# Editing a minibinder against a grass disease resistance protein

The target is the Disease resistance N-terminal domain-containing protein from Poaceae.

Target sequence: MARSMLGGAISKAASAAAAELSLVMGVQKDIWFIKDELKTMQAFLAAAEATKNRDMLLKVWAEQVRDLSYNIEDCLDEFMVHVRSQSLTKRLMKLKDRRRIAIQIRNLKARVEEVSSRNARYNLIKTILQD

Starting binder sequence: SSEIENLNEILKALIKFLIALLFFFKFDADGDDDDDDDFDDFYSDFKDDDDFEDFDFDDYDSKADFALAVAEFYFRKGKRLLRSN

Structure prediction before any mutation:
Amino acid sequence: MARSMLGGAISKAASAAAAELSLVMGVQKDIWFIKDELKTMQAFLAAAEATKNRDMLLKVWAEQVRDLSYNIEDCLDEFMVHVRSQSLTKRLMKLKDRRRIAIQIRNLKARVEEVSSRNARYNLIKTILQD
Amino acid sequence: SSEIENLNEILKALIKFLIALLFFFKFDADGDDDDDDDFDDFYSDFKDDDDFEDFDFDDYDSKADFALAVAEFYFRKGKRLLRSN
Repeated sequence: MARSMLGGAISKAASAAAAELSLVMGVQKDIWFIKDELKTMQAFLAAAEATKNRDMLLKVWAEQVRDLSYNIEDCLDEFMVHVRSQSLTKRLMKLKDRRRIAIQIRNLKARVEEVSSRNARYNLIKTILQD
Repeated sequence: SSEIENLNEILKALIKFLIALLFFFKFDADGDDDDDDDFDDFYSDFKDDDDFEDFDFDDYDSKADFALAVAEFYFRKGKRLLRSN
């Protein structure tokens, strides 16, 4: 019976390690997506600056980007504290903390995508193309 | 115009933070056995920024620790810029 419980514990640890690796791979994809969307927002800012209808659209869009940047700060503040703590003590992060942080990053990705899609659909691209 | 320039500086800092974080996860997953090509790629993404010149890899125990320190720096820079406005 002790051998069976030890085998079960080893199998559960291996499953937890596999789940943690999958979360890390998903977090990397989400971070890459967010980075690419922020670069696109920079390009839209530059293009909007050049248009003749820029004042009202840039004001509304800039407020949305600033609000999104605050949401990014709030989500990542806790992430940076946890990642720094794990780096200072040992290489292995606690699985629970990594999973929680990965979920927060995935939620942030969804928010970034919503803002980017709304701005692209609403009028900013049409304003740029009309020039 | 100064609002656009301020937003662009915030976005640049956050983008550099995310790039450094991507390298941190890569180096942390691969360990210390990575070849120098990946580390050269990391440096090339940051070498044009004067703020990056103060980082010295010899001050850090691993490539992952170095990338994390760079990520923390640009995260703090983004926070400072965001809060000052």

All structures and outcomes here are predictions from a structural model, plausible but untested by experiment.

## A to I at position 29

The first candidate edits A29, which sits in the binder's first helix and makes no steady contact with the target. The variant is predicted to perform better than the starting design and becomes the incumbent. I29 reaches the target's V24, so the longer side chain probably covers hydrophobic surface that alanine leaves exposed.

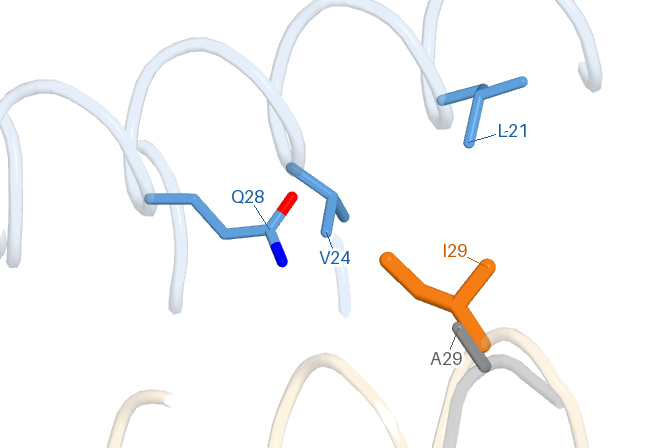
A to I at position 29 near the target's L21, V24 and Q28, with the old side chain gray, the new one orange and target residues blue. Here and below, any dashes link polar atoms that lie close in one sampled model; the discussion ignores those that don't recur across predictions.

## S to K at position 1, K to R at 79, N to Y at 85

The binder's terminal residues, S1 and N85, only graze the target's E49 and R66, respectively. K79, in its fourth helix, lies against the target's E73 and forms a salt bridge with D77. This candidate is predicted to engage the target less strongly than the incumbent, which stays. The model cannot place it with confidence, so there are no reliable contacts to explain the loss or single out an edit.

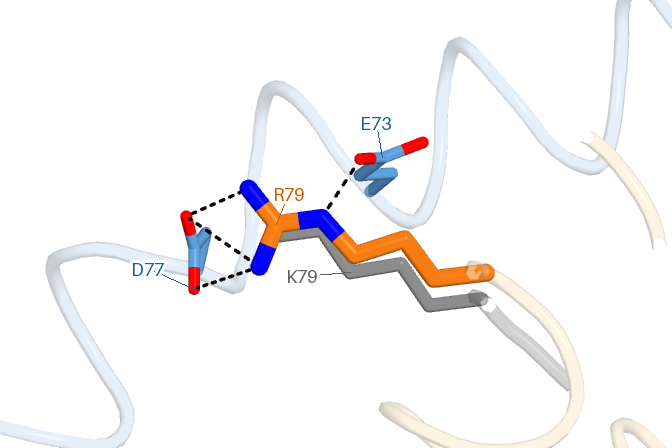
K to R at position 79, with the target's E73 and D77.

## K to D at position 12, D to L at 30, L to R at 82

In the binder's first helix, K12 brushes the target's Q42 and D30 has no steady partner. L82, in the fourth, rests against the target's S69 and Y70. Predicted binding after these edits is greatly improved, and all three carry forward.

R82 keeps the contact with Y70 and adds salt bridges to the target's E73 and D74, while D12 and L30 show no new contacts. Arginine suits this spot, offering a hydrocarbon stem to the aromatic ring and a positive tip to the acids. That is a plausible source of the gain, although the edit is not tested alone.

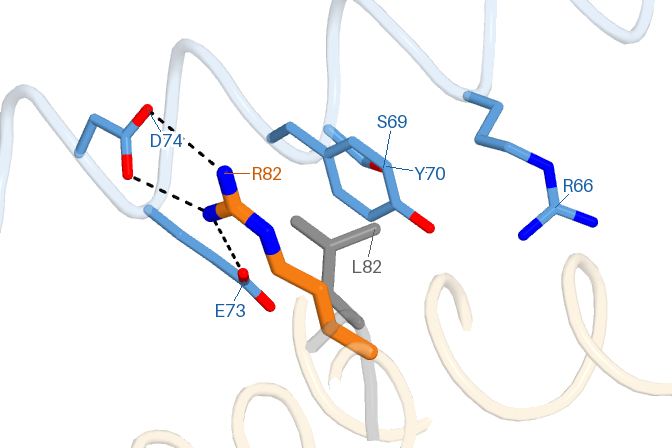
L to R at position 82, with the target's R66, S69, Y70, E73 and D74.

## R to F at position 76

R76, in the binder's fourth helix, holds its positive charge close to the target's positive R84. The model's call is no difference, so the incumbent stays. F76 removes the like-charge pairing and lies against R84. Perhaps the repulsion costs little to begin with, since flexible, solvated side chains can move apart.

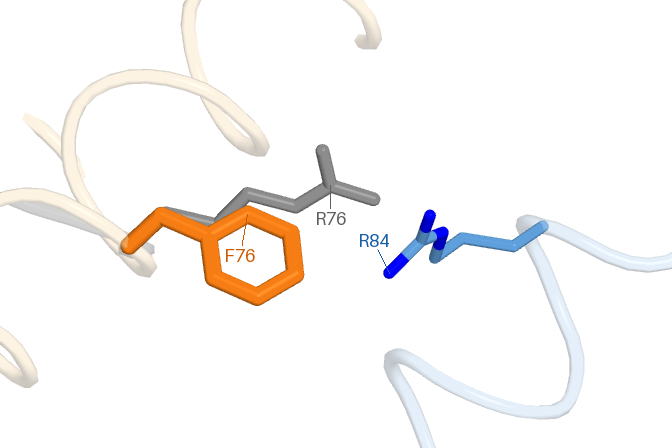
R to F at position 76, with the target's R84.

## I to F at position 4, F to T at 25, G to N at 78

I4, in the binder's opening loop, contacts the target's E49. The binder's F25 lies against the target's V27, Q28, I31 and F79, while its G78 scarcely reaches E73. As far as predicted binding goes, these edits are beneficial, and the candidate becomes the incumbent.

F4 spreads across the target's L45, E49, L58 and A62, with a backbone hydrogen bond to E49. T25 trades its predecessor's hydrophobic contacts for a hydrogen bond to the target's Q28, and N78 forms one with E73. The binder's S2 and E3 also gain hydrogen bonds to E49, and E3 a salt bridge to K59. The ring may anchor this end of the chain, but the credit belongs to the three edits together.

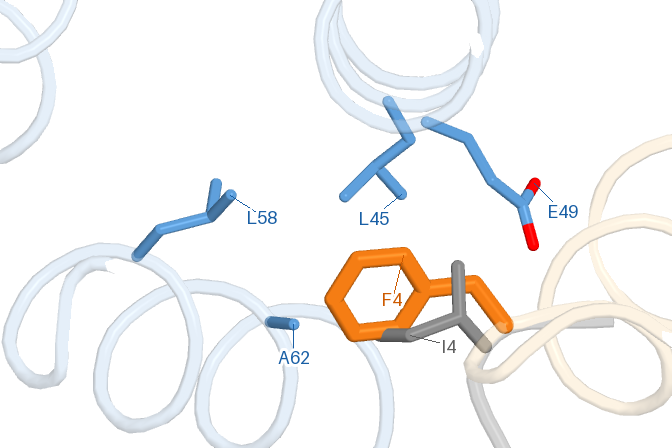
I to F at position 4, with the target's L45, E49, L58 and A62.

## K to E at position 26

K26, in the binder's first helix, makes only glancing contact with the target's Q28. Predicted affinity holds steady, and the edit is not kept. E26 is just as marginal a contact, and the binder's L22 loses its backbone hydrogen bond to Q28. Tolerance of a charge reversal suggests that position 26 contributes little.

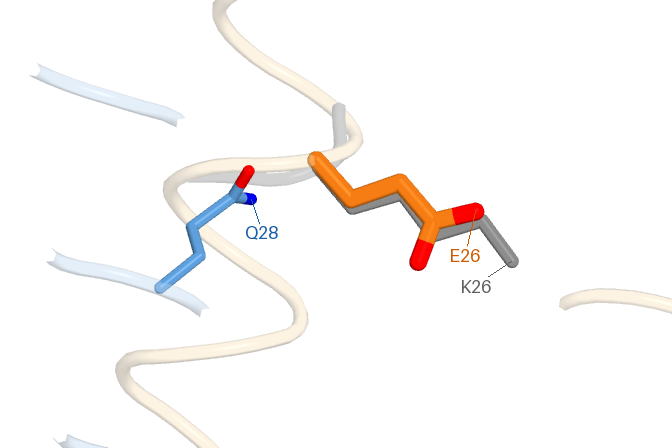
K to E at position 26, with the target's Q28.

## L to V at position 14, F to Y at 75, N to Q at 85

The binder's L14 nestles against the target's L38, S69 and I72, and its F75 covers E73, L76, D77 and M80. Its N85 grazes R66 and Y70. This variant is predicted to perform worse than the incumbent and is dropped.

V14 no longer reaches S69. Y75 gains a hydrogen bond to D77 but loses E73 and L76, while Q85 remains peripheral. Thinner packing at either 14 or 75 could account for the decline.

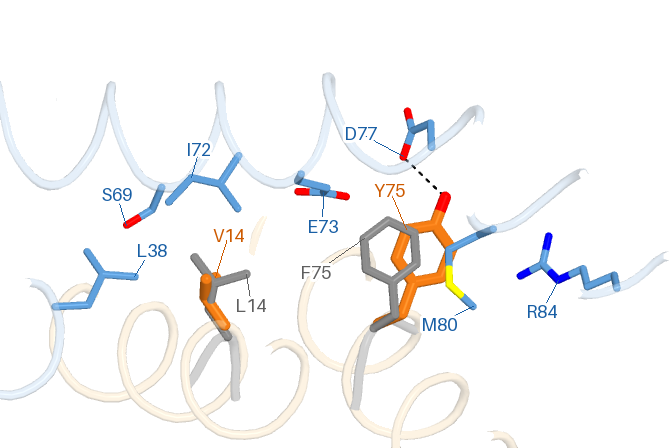
F to Y at position 75 and L to V at 14, with the target's L38, S69, I72, E73, D77, M80 and R84.

## N to S at position 8, K to I at 26, F to Y at 75

The binder's N8 hydrogen-bonds to the target's E49 and, through a backbone contact, to Q42. Its K26 brushes Q28, and its F75 again starts against E73, L76, D77 and M80. The candidate is expected to engage the target less strongly, so the incumbent remains.

S8 keeps the Q42 bond but loses E49, as do the binder's S2 and E3. I26 stays marginal, and Y75 repeats its exchange of packing for a hydrogen bond. Both candidates carrying this tyrosine decline, which casts suspicion on it without isolating its effect.

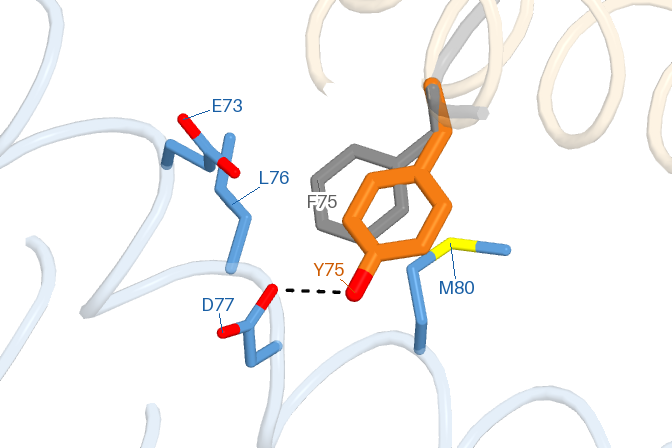
F to Y at position 75, with the target's E73, L76, D77 and M80.

## L to V at position 14

Here only the binder's L14 changes, in the first helix opposite the target's L38, S69 and I72. Predicted binding is reduced, and leucine stays. V14 again retains L38 and I72 but falls short of S69. Valine is shorter and less favorable in a helix, and either property could matter. This edit may therefore explain at least part of the earlier loss alongside Y75 and Q85.

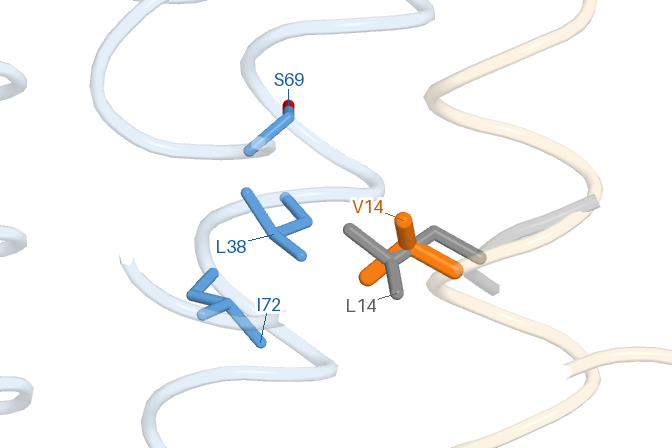
L to V at position 14, with the target's L38, S69 and I72.

## I to L at position 29

The incumbent's I29 rests against the target's V24. The computed verdict is no difference, and isoleucine is retained. L29 contacts the target's L21 instead. This site seems to reward a hydrophobic side chain larger than alanine without much regard for its branching.

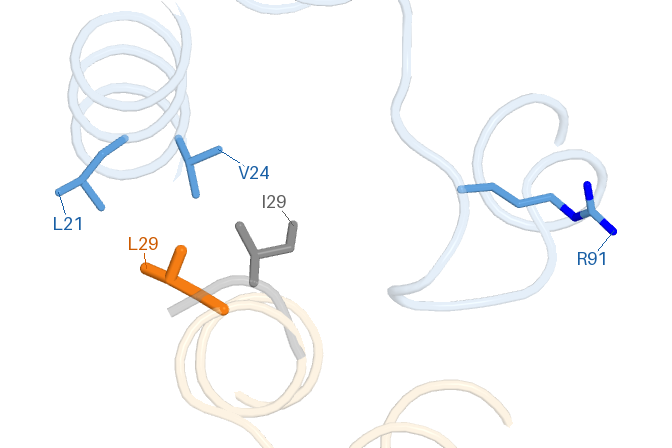
I to L at position 29, with the target's L21, V24 and R91.

## I to L at position 15, L to F at 21, N to Q at 85

The binder's I15 sits against the target's L38, K39 and Q42. Its L21 contacts F79, and its N85 skims R66 and Y70. For predicted binding, the combination is detrimental and is discarded.

L15 shifts from Q42 toward K35, F21 adds the target's I31 and M80, and Q85 changes little. Nearby, the binder's L18 loses I31 and its L22 loses the backbone bond to Q28. The larger ring may crowd its neighbors, though the contacts cannot assign the loss to one edit.

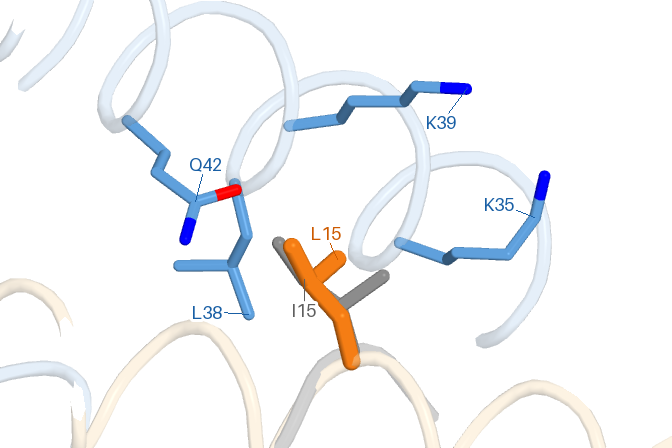
I to L at position 15, with the target's K35, L38, K39 and Q42.

## D to Q at position 28

The binder's D28, in the first helix, has only slight contact with the target's R91. Modelled affinity holds steady, leaving the incumbent in place. The new glutamine grazes the target's Q86 and R91 without a firm interaction, so the negative charge here appears dispensable.

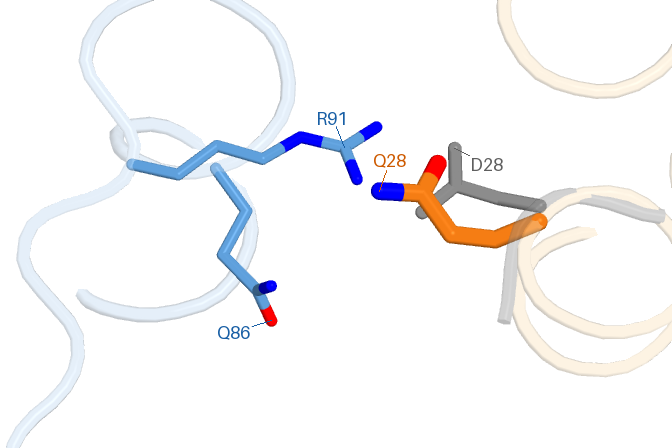
D to Q at position 28, with the target's Q86 and R91.

## L to D at position 7

L7, early in the binder's first helix, fits against the target's L45, A62 and R66. The variant is predicted to perform worse than the incumbent and is set aside. D7 forms a salt bridge with R66 but gives up L45 and A62, and the binder's N6 loses its hydrogen bond to R66. The charge pair apparently cannot replace leucine's close hydrophobic fit.

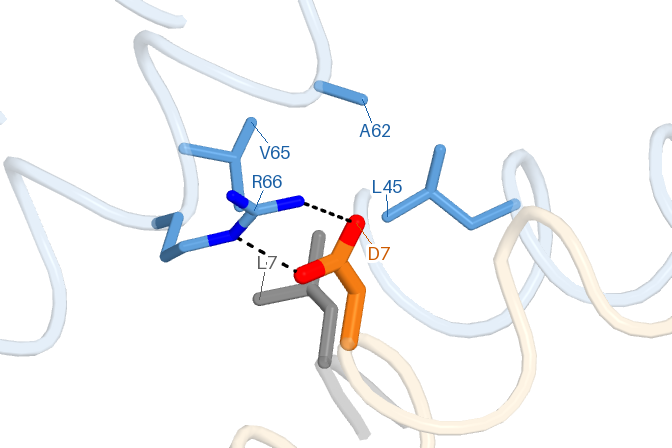
L to D at position 7, with the target's L45, A62, V65 and R66.

## L to F at position 7

This candidate replaces the same leucine, which contacts the target's L45, A62 and R66, with an aromatic residue. It is predicted to engage the target far less strongly, so L7 stays. F7 lies against V65 and R66, away from L45 and A62. The binder's S2 and E3 lose their bonds to E49, and E3 its salt bridge to K59. Hydrophobicity alone seems insufficient, as the ring probably fits poorly and unsettles the neighboring loop.

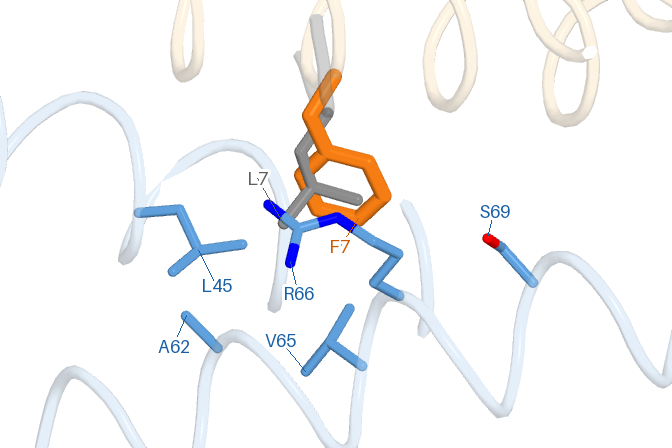
L to F at position 7, with the target's L45, A62, V65, R66 and S69.

## E to V at position 5, L to N at 7, F to L at 24

In the binder's first helix, E5 grazes the target's E49, L7 sits against L45, A62 and R66, and F24 contacts V83. Predicted binding after these edits is sharply reduced, and none is kept.

V5 has no steady partner, while N7 and L24 only skim the residues their predecessors held. The opening loop again loses its links to the target's E49 and K59. The result agrees with a need for leucine's fit at position 7, though the other edits may contribute.

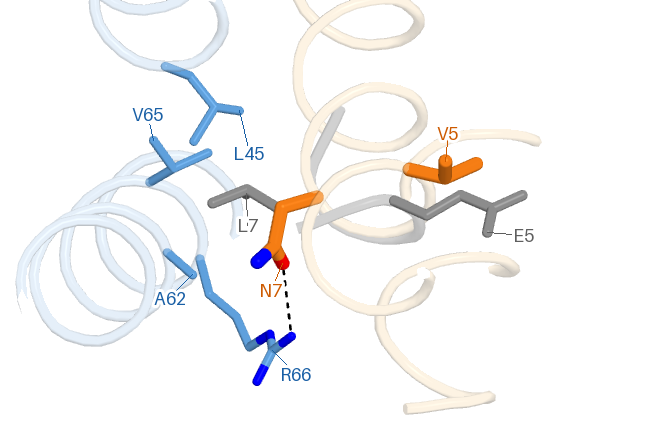
L to N at position 7 and E to V at 5, with the target's L45, A62, V65 and R66.

## I to Q at position 15

The binder's I15 lies along the target's L38, K39 and Q42. The model calls this edit even, and the incumbent stands. Q15 keeps contact with L38 and K39 and hydrogen-bonds to Q42. The site is partly polar, so the new bond may offset the loss of hydrophobic character.

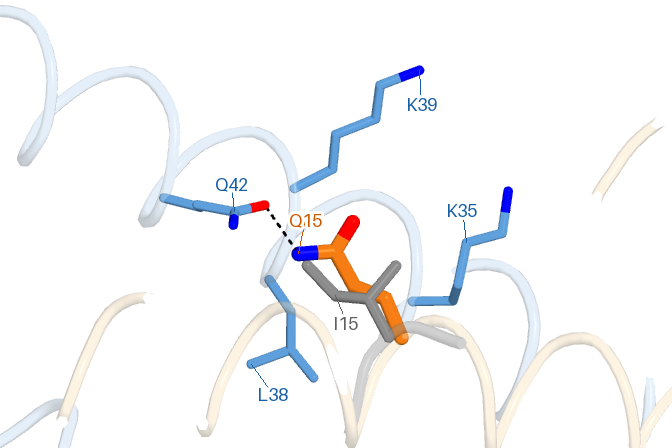
I to Q at position 15, with the target's K35, L38, K39 and Q42.

## The final design

The best design carries I to F at position 4, K to D at 12, F to T at 25, A to I at 29, D to L at 30, G to N at 78 and L to R at 82. It is predicted to bind far better than the start, with a confidently modelled interface.

Final binder sequence: SSEFENLNEILDALIKFLIALLFFTKFDILGDDDDDDDFDDFYSDFKDDDDFEDFDFDDYDSKADFALAVAEFYFRKNKRLRRSN

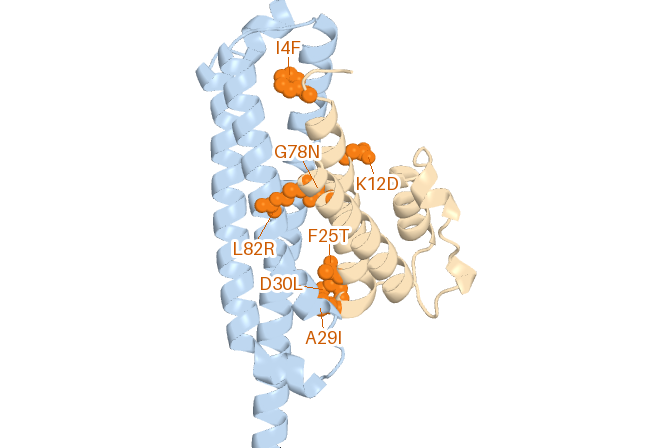
The final complex, with the target pale blue, the binder pale orange and side chains that differ from the start as orange spheres.

## What this target wants from a binder

The predictions favor a well-fitted hydrophobic face along the binder's first helix. Single edits support leucine at position 7, against the target's L45, A62 and R66, and at 14, against L38, S69 and I72. Position 29 favors isoleucine or leucine near the target's L21 and V24. The binder's L11, F17, L18 and L22 extend this face, although they are never varied.

Evidence from combined edits favors an aromatic ring at binder position 4, with polar neighbors reaching the target's E49 and K59. It also supports positive or hydrogen-bonding side chains at 78, 79 and 82, facing the target's acidic E73, D74 and D77, with phenylalanine retained at 75. Position 15 accepts glutamine, and the substitutions tried singly at 26, 28 and 76 make little difference.

The predictions argue against shortening the binder's L14 or making position 7 charged, polar or aromatic. At these closely fitted sites, preserving shape appears to matter most, and at position 7 even a new salt bridge does not repay the lost packing.